Replacements in a minibinder against a Helicobacter periplasmic protein

The target is a periplasmic protein from Helicobacter: MKALALGLLLSPLLALPTGEQLLREEQMQQPRAPLSAVFFSQKQPYTSWTRDYGVWQTKHILEIKALVKRVHINKIILNRGRCALLPILPSFVLNFGEKMDYEVFCEGSLRVEVDTDFGAQVFHLREDLPNDPS

The starting minibinder is: SLMRRLKKYLNPNQRRAFFALMGIYRDEARERGLSDEEGRELIWSMVQTAFAGLSEETLRKVAEIMWEMRPML

In silico complex, binder last:
């Protein structure tokens, strides 16, 4: 009679995580956002020979960085299609810590939608102004 | 004019990007000796990527304008 009660108390198998539970918990611990992004201005000198209107031109830069081991970038949409970007890379991979810099053809505020293998990630960025050169 | 048509679809900043793409097309077409078909495909690929988020109809119009402007380079 007492041996049967021990069998019921040994149902610790209900407490053990299954393979699905372990995978789900690992997925919950992964960053929700596979990328980080910054938006800033970068001043570049004109060549003094060709066009000298004030020495400098401003480029607007979007920098995307991978925060996960590997992420596939399939598409980047800027300001719901009202901004453009260069270089043109139809699809590529970033490994952890790798960055990609784009010249973007808008300024001030930027809505970035990045289509990835982790799903879409959306950024709302304000442009950081360049530091004064000393 | 082609410029008037381009202004219907692209704002001033997007038009700067458009002309940067035309420079890229010119350099690639010269280096590789692209056929008309290959050139159209390159323009379409570039326009779709650089102006992602515009409707396909708008992207097609922009690509058509770029193709028509290519001899001016």
């Amino acid at each position: 009679m007492k041996a049967l009660a021990l069998g019921l108390l040994l149902s610790p198998l209900l407490a053990l995580p299954t393979g699905e539970q372990l995978l789900r918990e690992e997925q919950m611990q992964q960053p929700r956002a596979p990328l980080s992004a910054v938006f800033f201005s970068q001043k570049q000198p004109y060549t003094s020979w060709t066009r000298d209107y004030g020495v400098w031109q401003t480029k607007h830069i979007l920098e995307i960085k991978a925060l996960v081991k590997r992420v596939h970038i399939n598409k980047i949409i800027l300001n719901r299609g009202r901004c453009a970007l260069l270089p043109i890379l139809p699809s590529f991979v970033l490994n952890f810590g790798e960055k990609m810099d784009y010249e973007v053809f808008c300024e001030g505020s930027l809505r970035v939608e990045v289509d990835t293998d982790f799903g879409a990630q959306v950024f709302h960025l304000r442009e950081d102004l360049p530091n004064d050169p000393s | 004019s082609l410029m008037r048509r381009l202004k219907k679809y692209l704002n001033p900043n997007q038009r700067r990007a458009f002309f940067a793409l035309m420079g890229i097309y010119r350099d690639e077409a010269r280096e590789r000796g692209l056929s008309d078909e290959e050139g159209r495909e390159l323009i379409w690929s570039m326009v779709q990527t650089a102006f992602a988020g515009l409707s396909e109809e708008t992207l097609r119009k922009v690509a058509e304008i770029m193709w028509e402007m290519r001899p001016m380079l």

All structures and binding changes here are computed predictions, not laboratory measurements.

Q: Binder Thr49, in helix 3, rests against target Ile88, and binder loop residue Ala52 against target Lys75. Would T49W/A52W be expected to raise or lower binding?

A: Lower it, most likely by a lot. The candidate has no reliable modelled placement. Two bulky indole rings may crowd the interface, though neither can be blamed alone.

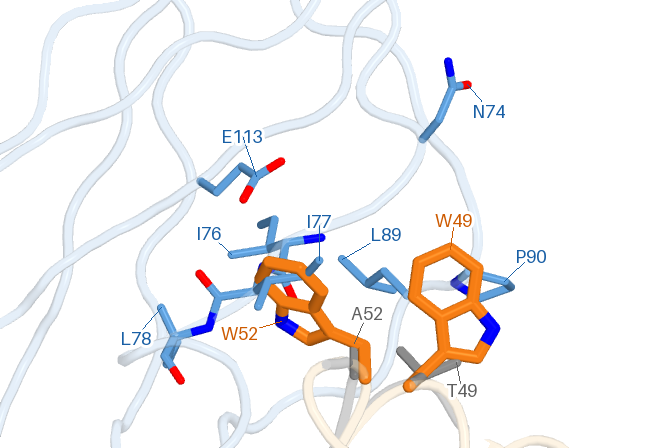
T49W/A52W overlaid on the earlier pose, with old side chains gray, new ones orange, and target residues including Ile76 and Leu89 blue. Throughout, dashed lines are the polar contacts of just the one model drawn; only those that persist from model to model count as bonds in the text.

Q: In binder helix 2, Asn13 and Arg16 touch target Phe105, while Gln14 hydrogen-bonds to the target's Gly81 backbone and touches its Arg82. Binder loop residue Gly53 grazes target Ile77, Arg80 and Gly81. How does N13Y/Q14V/R16M/G53V affect recognition?

A: Predicted recognition suffers greatly, and no dependable complex emerges. Valine cannot make glutamine's side-chain hydrogen bond, which is one possible cause among several.

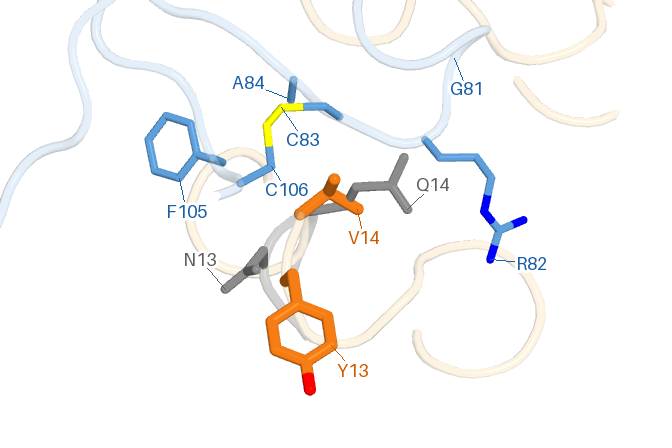
N13Y/Q14V overlaid on the earlier pose, near target Gly81, Arg82 and Phe105.

Q: Binder Gln14 and loop residue Leu54 meet target Gly81, binder Ala17 touches target Phe105, and binder Ala50 shares a backbone hydrogen bond with target Leu85. Does Q14W/A17H/A50M/L54S make a weaker binder?

A: Yes, it is predicted to be far weaker, with its position uncertain. Large rings at 14 and 17 might keep helix 2 from settling, but the four effects cannot be separated.

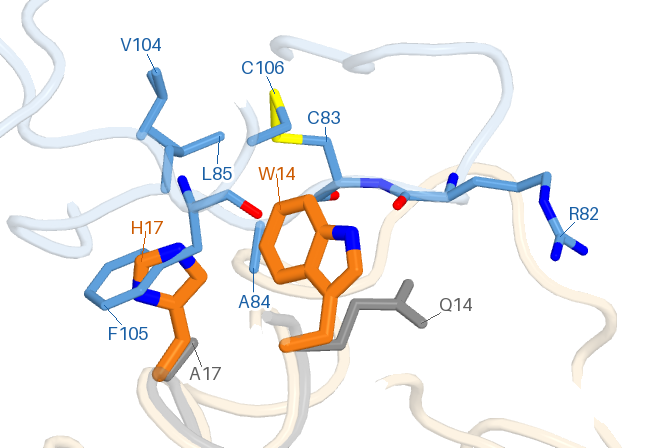
Q14W/A17H overlaid on the earlier pose, near target Arg82, Ala84 and Phe105.

Q: Binder Gln14 bonds to the backbone of target Gly81, and Ala50, in binder helix 3, to that of target Leu85. Is Q14H/A50M harmful or helpful to the complex?

A: Helpful, by prediction, and this becomes the best design so far. Both hydrogen bonds survive. His14 touches target Cys83 as well as Arg82, and Met50 lies along target Leu85, Leu86 and Pro87. Binder Leu21 and Thr49 gain contact with target Pro87, while Leu21 leaves target Leu86 and Ile88, and binder Met46 also leaves Ile88. Flexible, nonpolar methionine plausibly suits this hydrophobic loop, although the gain belongs to the pair.

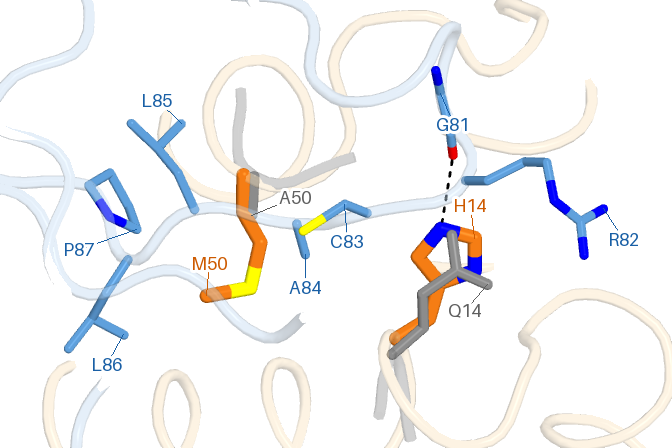
Q14H/A50M beside the target stretch from Gly81 to Pro87.

Q: Binder His14 now bonds to the target's Gly81 backbone and touches its Arg82 and Cys83. Is binding enhanced by H14L?

A: No, predicted binding is sharply diminished, and the binder cannot be placed reliably. Leucine offers similar bulk but no hydrogen-bonding side chain, suggesting that this stretch of target backbone needs a polar partner.

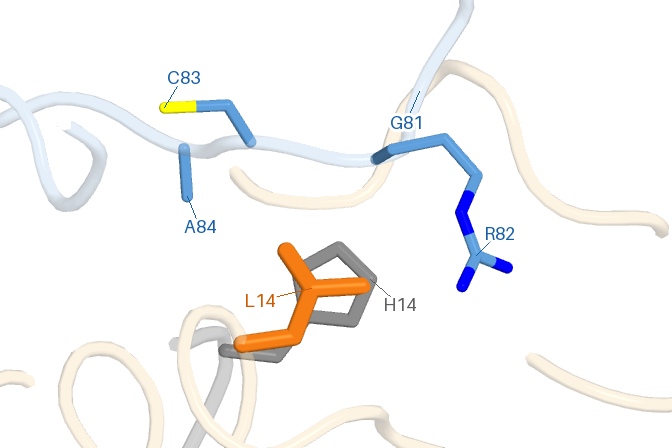
H14L beside target Gly81, Arg82 and Cys83.

Q: Binder Ala17, in helix 2, sits against target Phe105. Where does A17G stand relative to the best design so far?

A: Ahead in predicted binding, so it is carried forward. Gly17 only brushes Phe105, while binder Met50 now reaches target Ala84 and Phe105. Glycine usually costs a helix some stability, but removing the methyl group may make room for closer packing nearby.

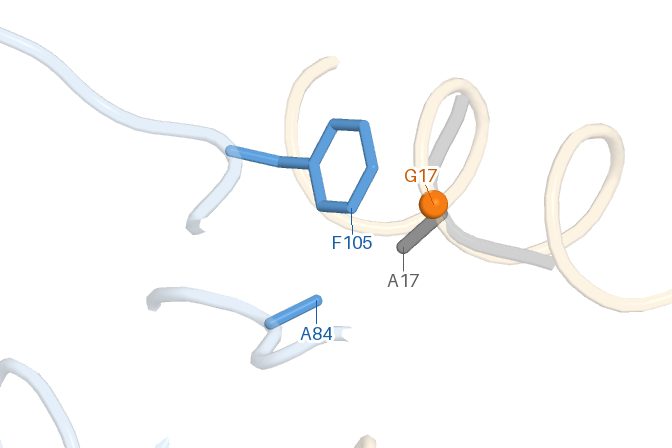
A17G beside target Ala84 and Phe105.

Q: In binder helix 2, His14 bonds to target Gly81 and Leu21 leans on target Pro87. Would H14F/L21W be expected to raise or lower binding?

A: Lower it steeply, most likely. No trustworthy arrangement is found. Like leucine, phenylalanine removes the hydrogen-bonding group at 14, and Trp21 may add crowding.

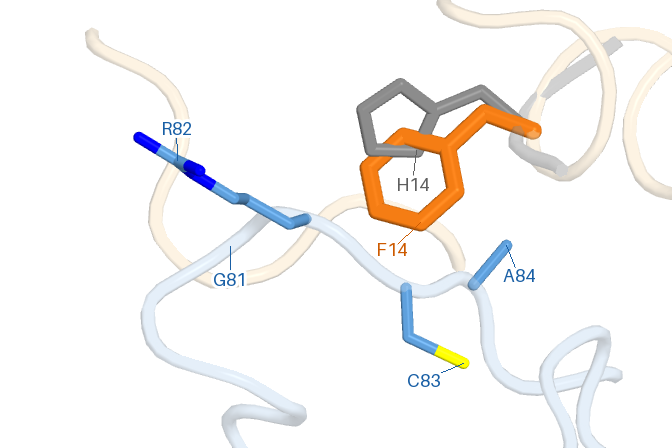
H14F overlaid on the earlier pose, near target Gly81, Arg82 and Cys83.

Q: Binder Glu28, further along helix 2, has no lasting contact with the target. What does E28I do to recognition?

A: Modelled recognition looks essentially the same, and the replacement is not kept. Ile28 finds no steady partner either, which probably explains why losing the charge matters little.

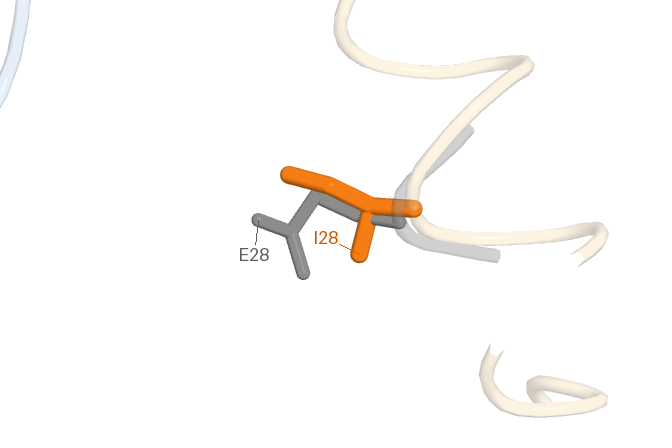
E28I, with no target residue close enough to draw.

Q: Binder Gly53, in the loop after helix 3, lightly touches target Ile77, Arg80 and Gly81. Does G53F weaken binding?

A: Yes, predicted binding is much weaker, with no convincing docked position. There may be no room for a ring here, or the loop may need a backbone shape that glycine adopts more easily.

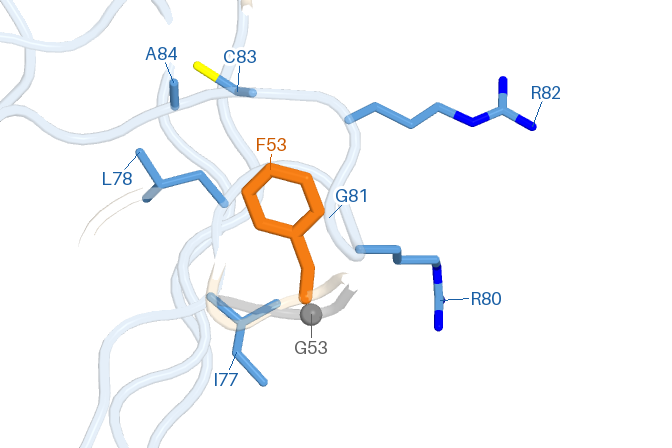
G53F overlaid on the earlier pose, near target Ile77, Arg80 and Gly81.

Q: Binder Thr49 touches target Pro87, while binder Glu28 lacks a steady partner. Is E28I/T49R harmful or helpful?

A: Neither; the prediction is roughly neutral, and the pair is set aside. Arg49 stretches across target Pro87, Leu89 and Pro90 and hydrogen-bonds to the Leu89 backbone. Binder Leu54 regains contact with target Gly81, and Ile28 stays unengaged. Extra contacts alone do not guarantee a better prediction.

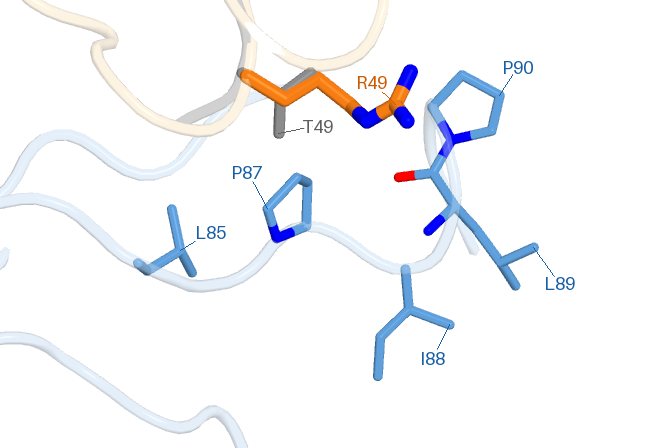
T49R beside target Pro87, Leu89 and Pro90.

Q: Binder Leu21 meets target Pro87, and binder Ala52 meets Lys75 on a target strand. Does L21W/A52F enhance binding?

A: No, computed binding is greatly diminished, and the placement is unreliable. Both positions have now twice carried large aromatics in poor candidates. That suggests limited space, though neither is changed alone.

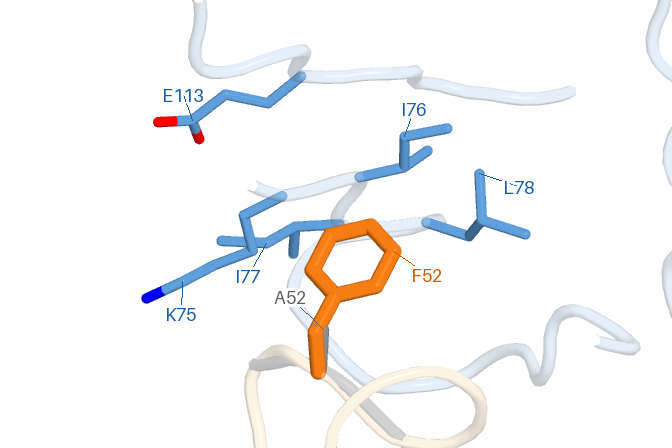
A52F overlaid on the earlier pose, near target Lys75, Ile76 and Ile77.

Q: Binder Phe51, at the end of helix 3, presses on target Ala84. Where does F51I stand against the best design so far?

A: Far behind in predicted binding, without a well-defined complex. Branched isoleucine may fail to reproduce the flat ring's fit against the target or within the binder itself.

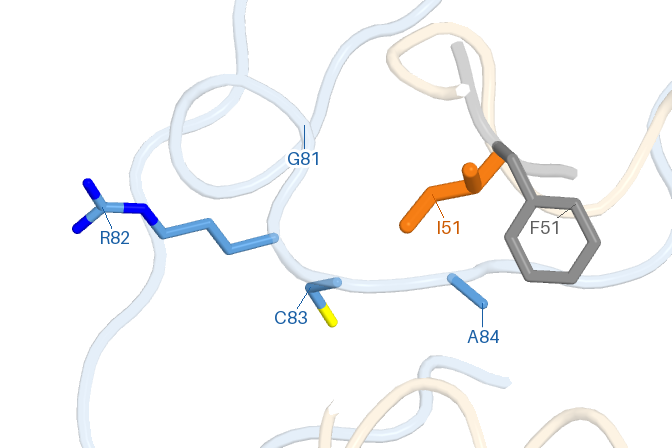
F51I beside target Gly81, Cys83 and Ala84.

Q: Binder Thr49 touches target Pro87, whereas binder Glu41 in helix 3 and Met66 and Pro71 in helix 4 make no steady target contact. Would E41A/T49R/M66F/P71K be expected to raise or lower binding?

A: Raise it, most likely, and all four enter the best design so far. Arg49 lies against target Pro87 and Leu89, and the others remain off the interface. Since T49R also appears in a neutral candidate, contacts do not readily explain the gain. The other replacements might support the fold, for instance by removing a proline from a helix.

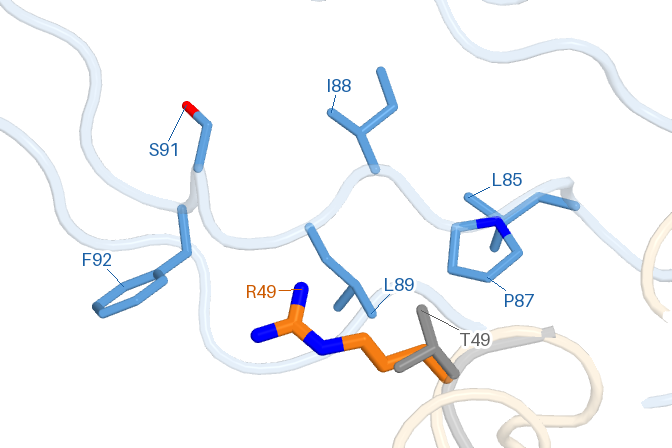
T49R beside target Pro87, Leu89 and Phe92.

Q: Binder Arg16 now hydrogen-bonds to the backbone of target Phe105. Binder Ile24, Met46 and Phe51 touch target Leu86, Pro87 and Ala84, respectively. How does R16K/I24F/M46L/F51W affect recognition?

A: Predicted recognition suffers badly. Lys16 touches Phe105 without the hydrogen bond, and Phe24 loses Leu86, while Leu46 and Trp51 keep their partners. The two lost interactions are plausible causes, but neither is isolated.

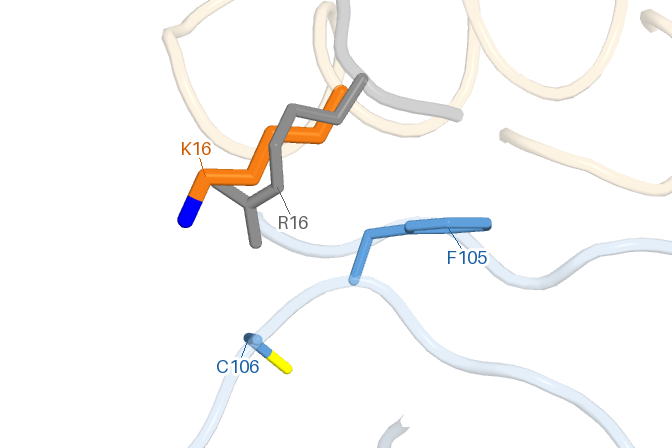
R16K beside target Phe105 and Cys106.

Q: Binder Met50 bonds to the target's Leu85 backbone and covers its Leu85 to Pro87 stretch. Binder Ala20 touches target Phe105, while binder Arg15 and Gln48 have no steady target partners. Does R15L/A20R/Q48K/M50A make a weaker binder?

A: Yes, one expected to be far weaker, with no secure placement. Alanine would give up methionine's packing, and Arg20 may crowd Phe105, so several causes are possible.

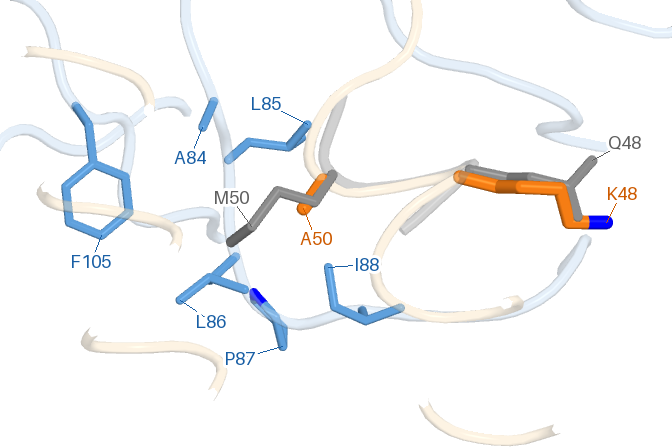
Q48K/M50A overlaid on the earlier pose, near target Leu85, Leu86 and Pro87.

Q: Binder loop residue Asn11 hydrogen-bonds to the backbone of target Arg82, and Leu42, in binder helix 3, grazes target Leu89. Is N11V/L42Y harmful or helpful?

A: Very harmful, by prediction. Val11 merely brushes Arg82, and Tyr42 makes no lasting contact. Binder Arg49 gains target Pro90, but binder Leu21 loses target Pro87. The missing hydrogen bond is a likely contributor, though Tyr42 may share the blame.

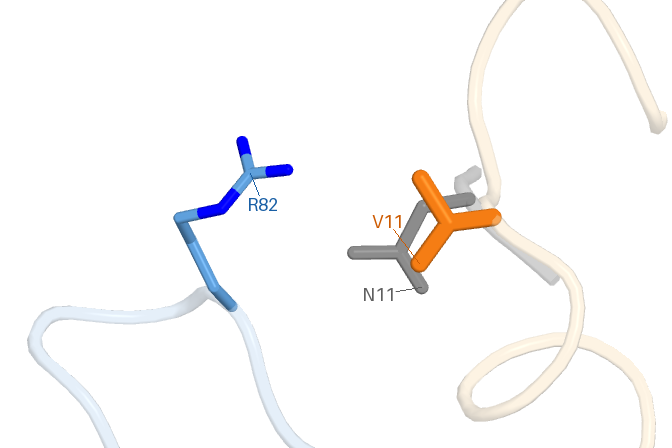
N11V beside target Arg82.

The best design overall carries Q14H/A17G/E41A/T49R/A50M/M66F/P71K. It has a confidently modelled interface and is predicted to bind far better than the start.

Its sequence is: SLMRRLKKYLNPNHRRGFFALMGIYRDEARERGLSDEEGRALIWSMVQRMFAGLSEETLRKVAEIFWEMRKML

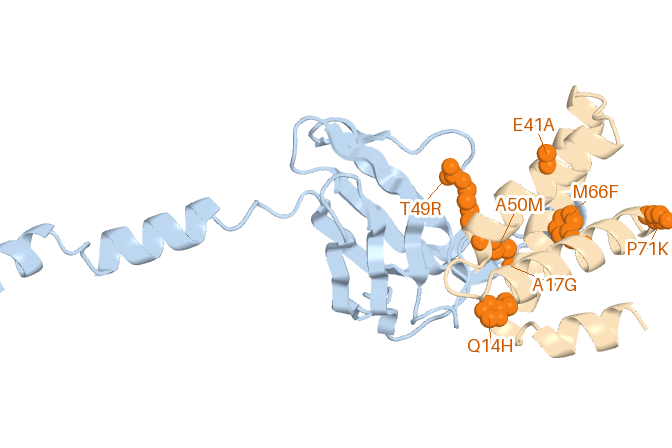
The final complex, with the target pale blue, the binder pale orange, and side chains that differ from the start as orange spheres.

The predictions favor a binder that hydrogen-bonds to the backbone of the target's loops and covers their nonpolar side chains. Binder Asn11, His14 and Arg16 supply polar groups to the backbones of target Arg82, Gly81 and Phe105, respectively, with the clearest evidence at position 14. Binder Met50 combines a backbone bond with flexible hydrophobic packing along target Leu85 to Pro87. Around it, binder Leu21, Ile24, Met46 and the long Arg49 side chain cover target Leu86, Pro87 and Leu89, while binder Phe51 sets an aromatic ring against target Ala84.

They also favor small binder residues at close approaches: glycine at 17 and 53 and, less certainly, alanine at 20 and 52. The changes to avoid are a nonpolar side chain at 14, isoleucine at 51 and bulk at 53. Evidence from combined replacements also cautions against large aromatics at 21 and 52, and against giving up the hydrogen bonds at 11 and 16.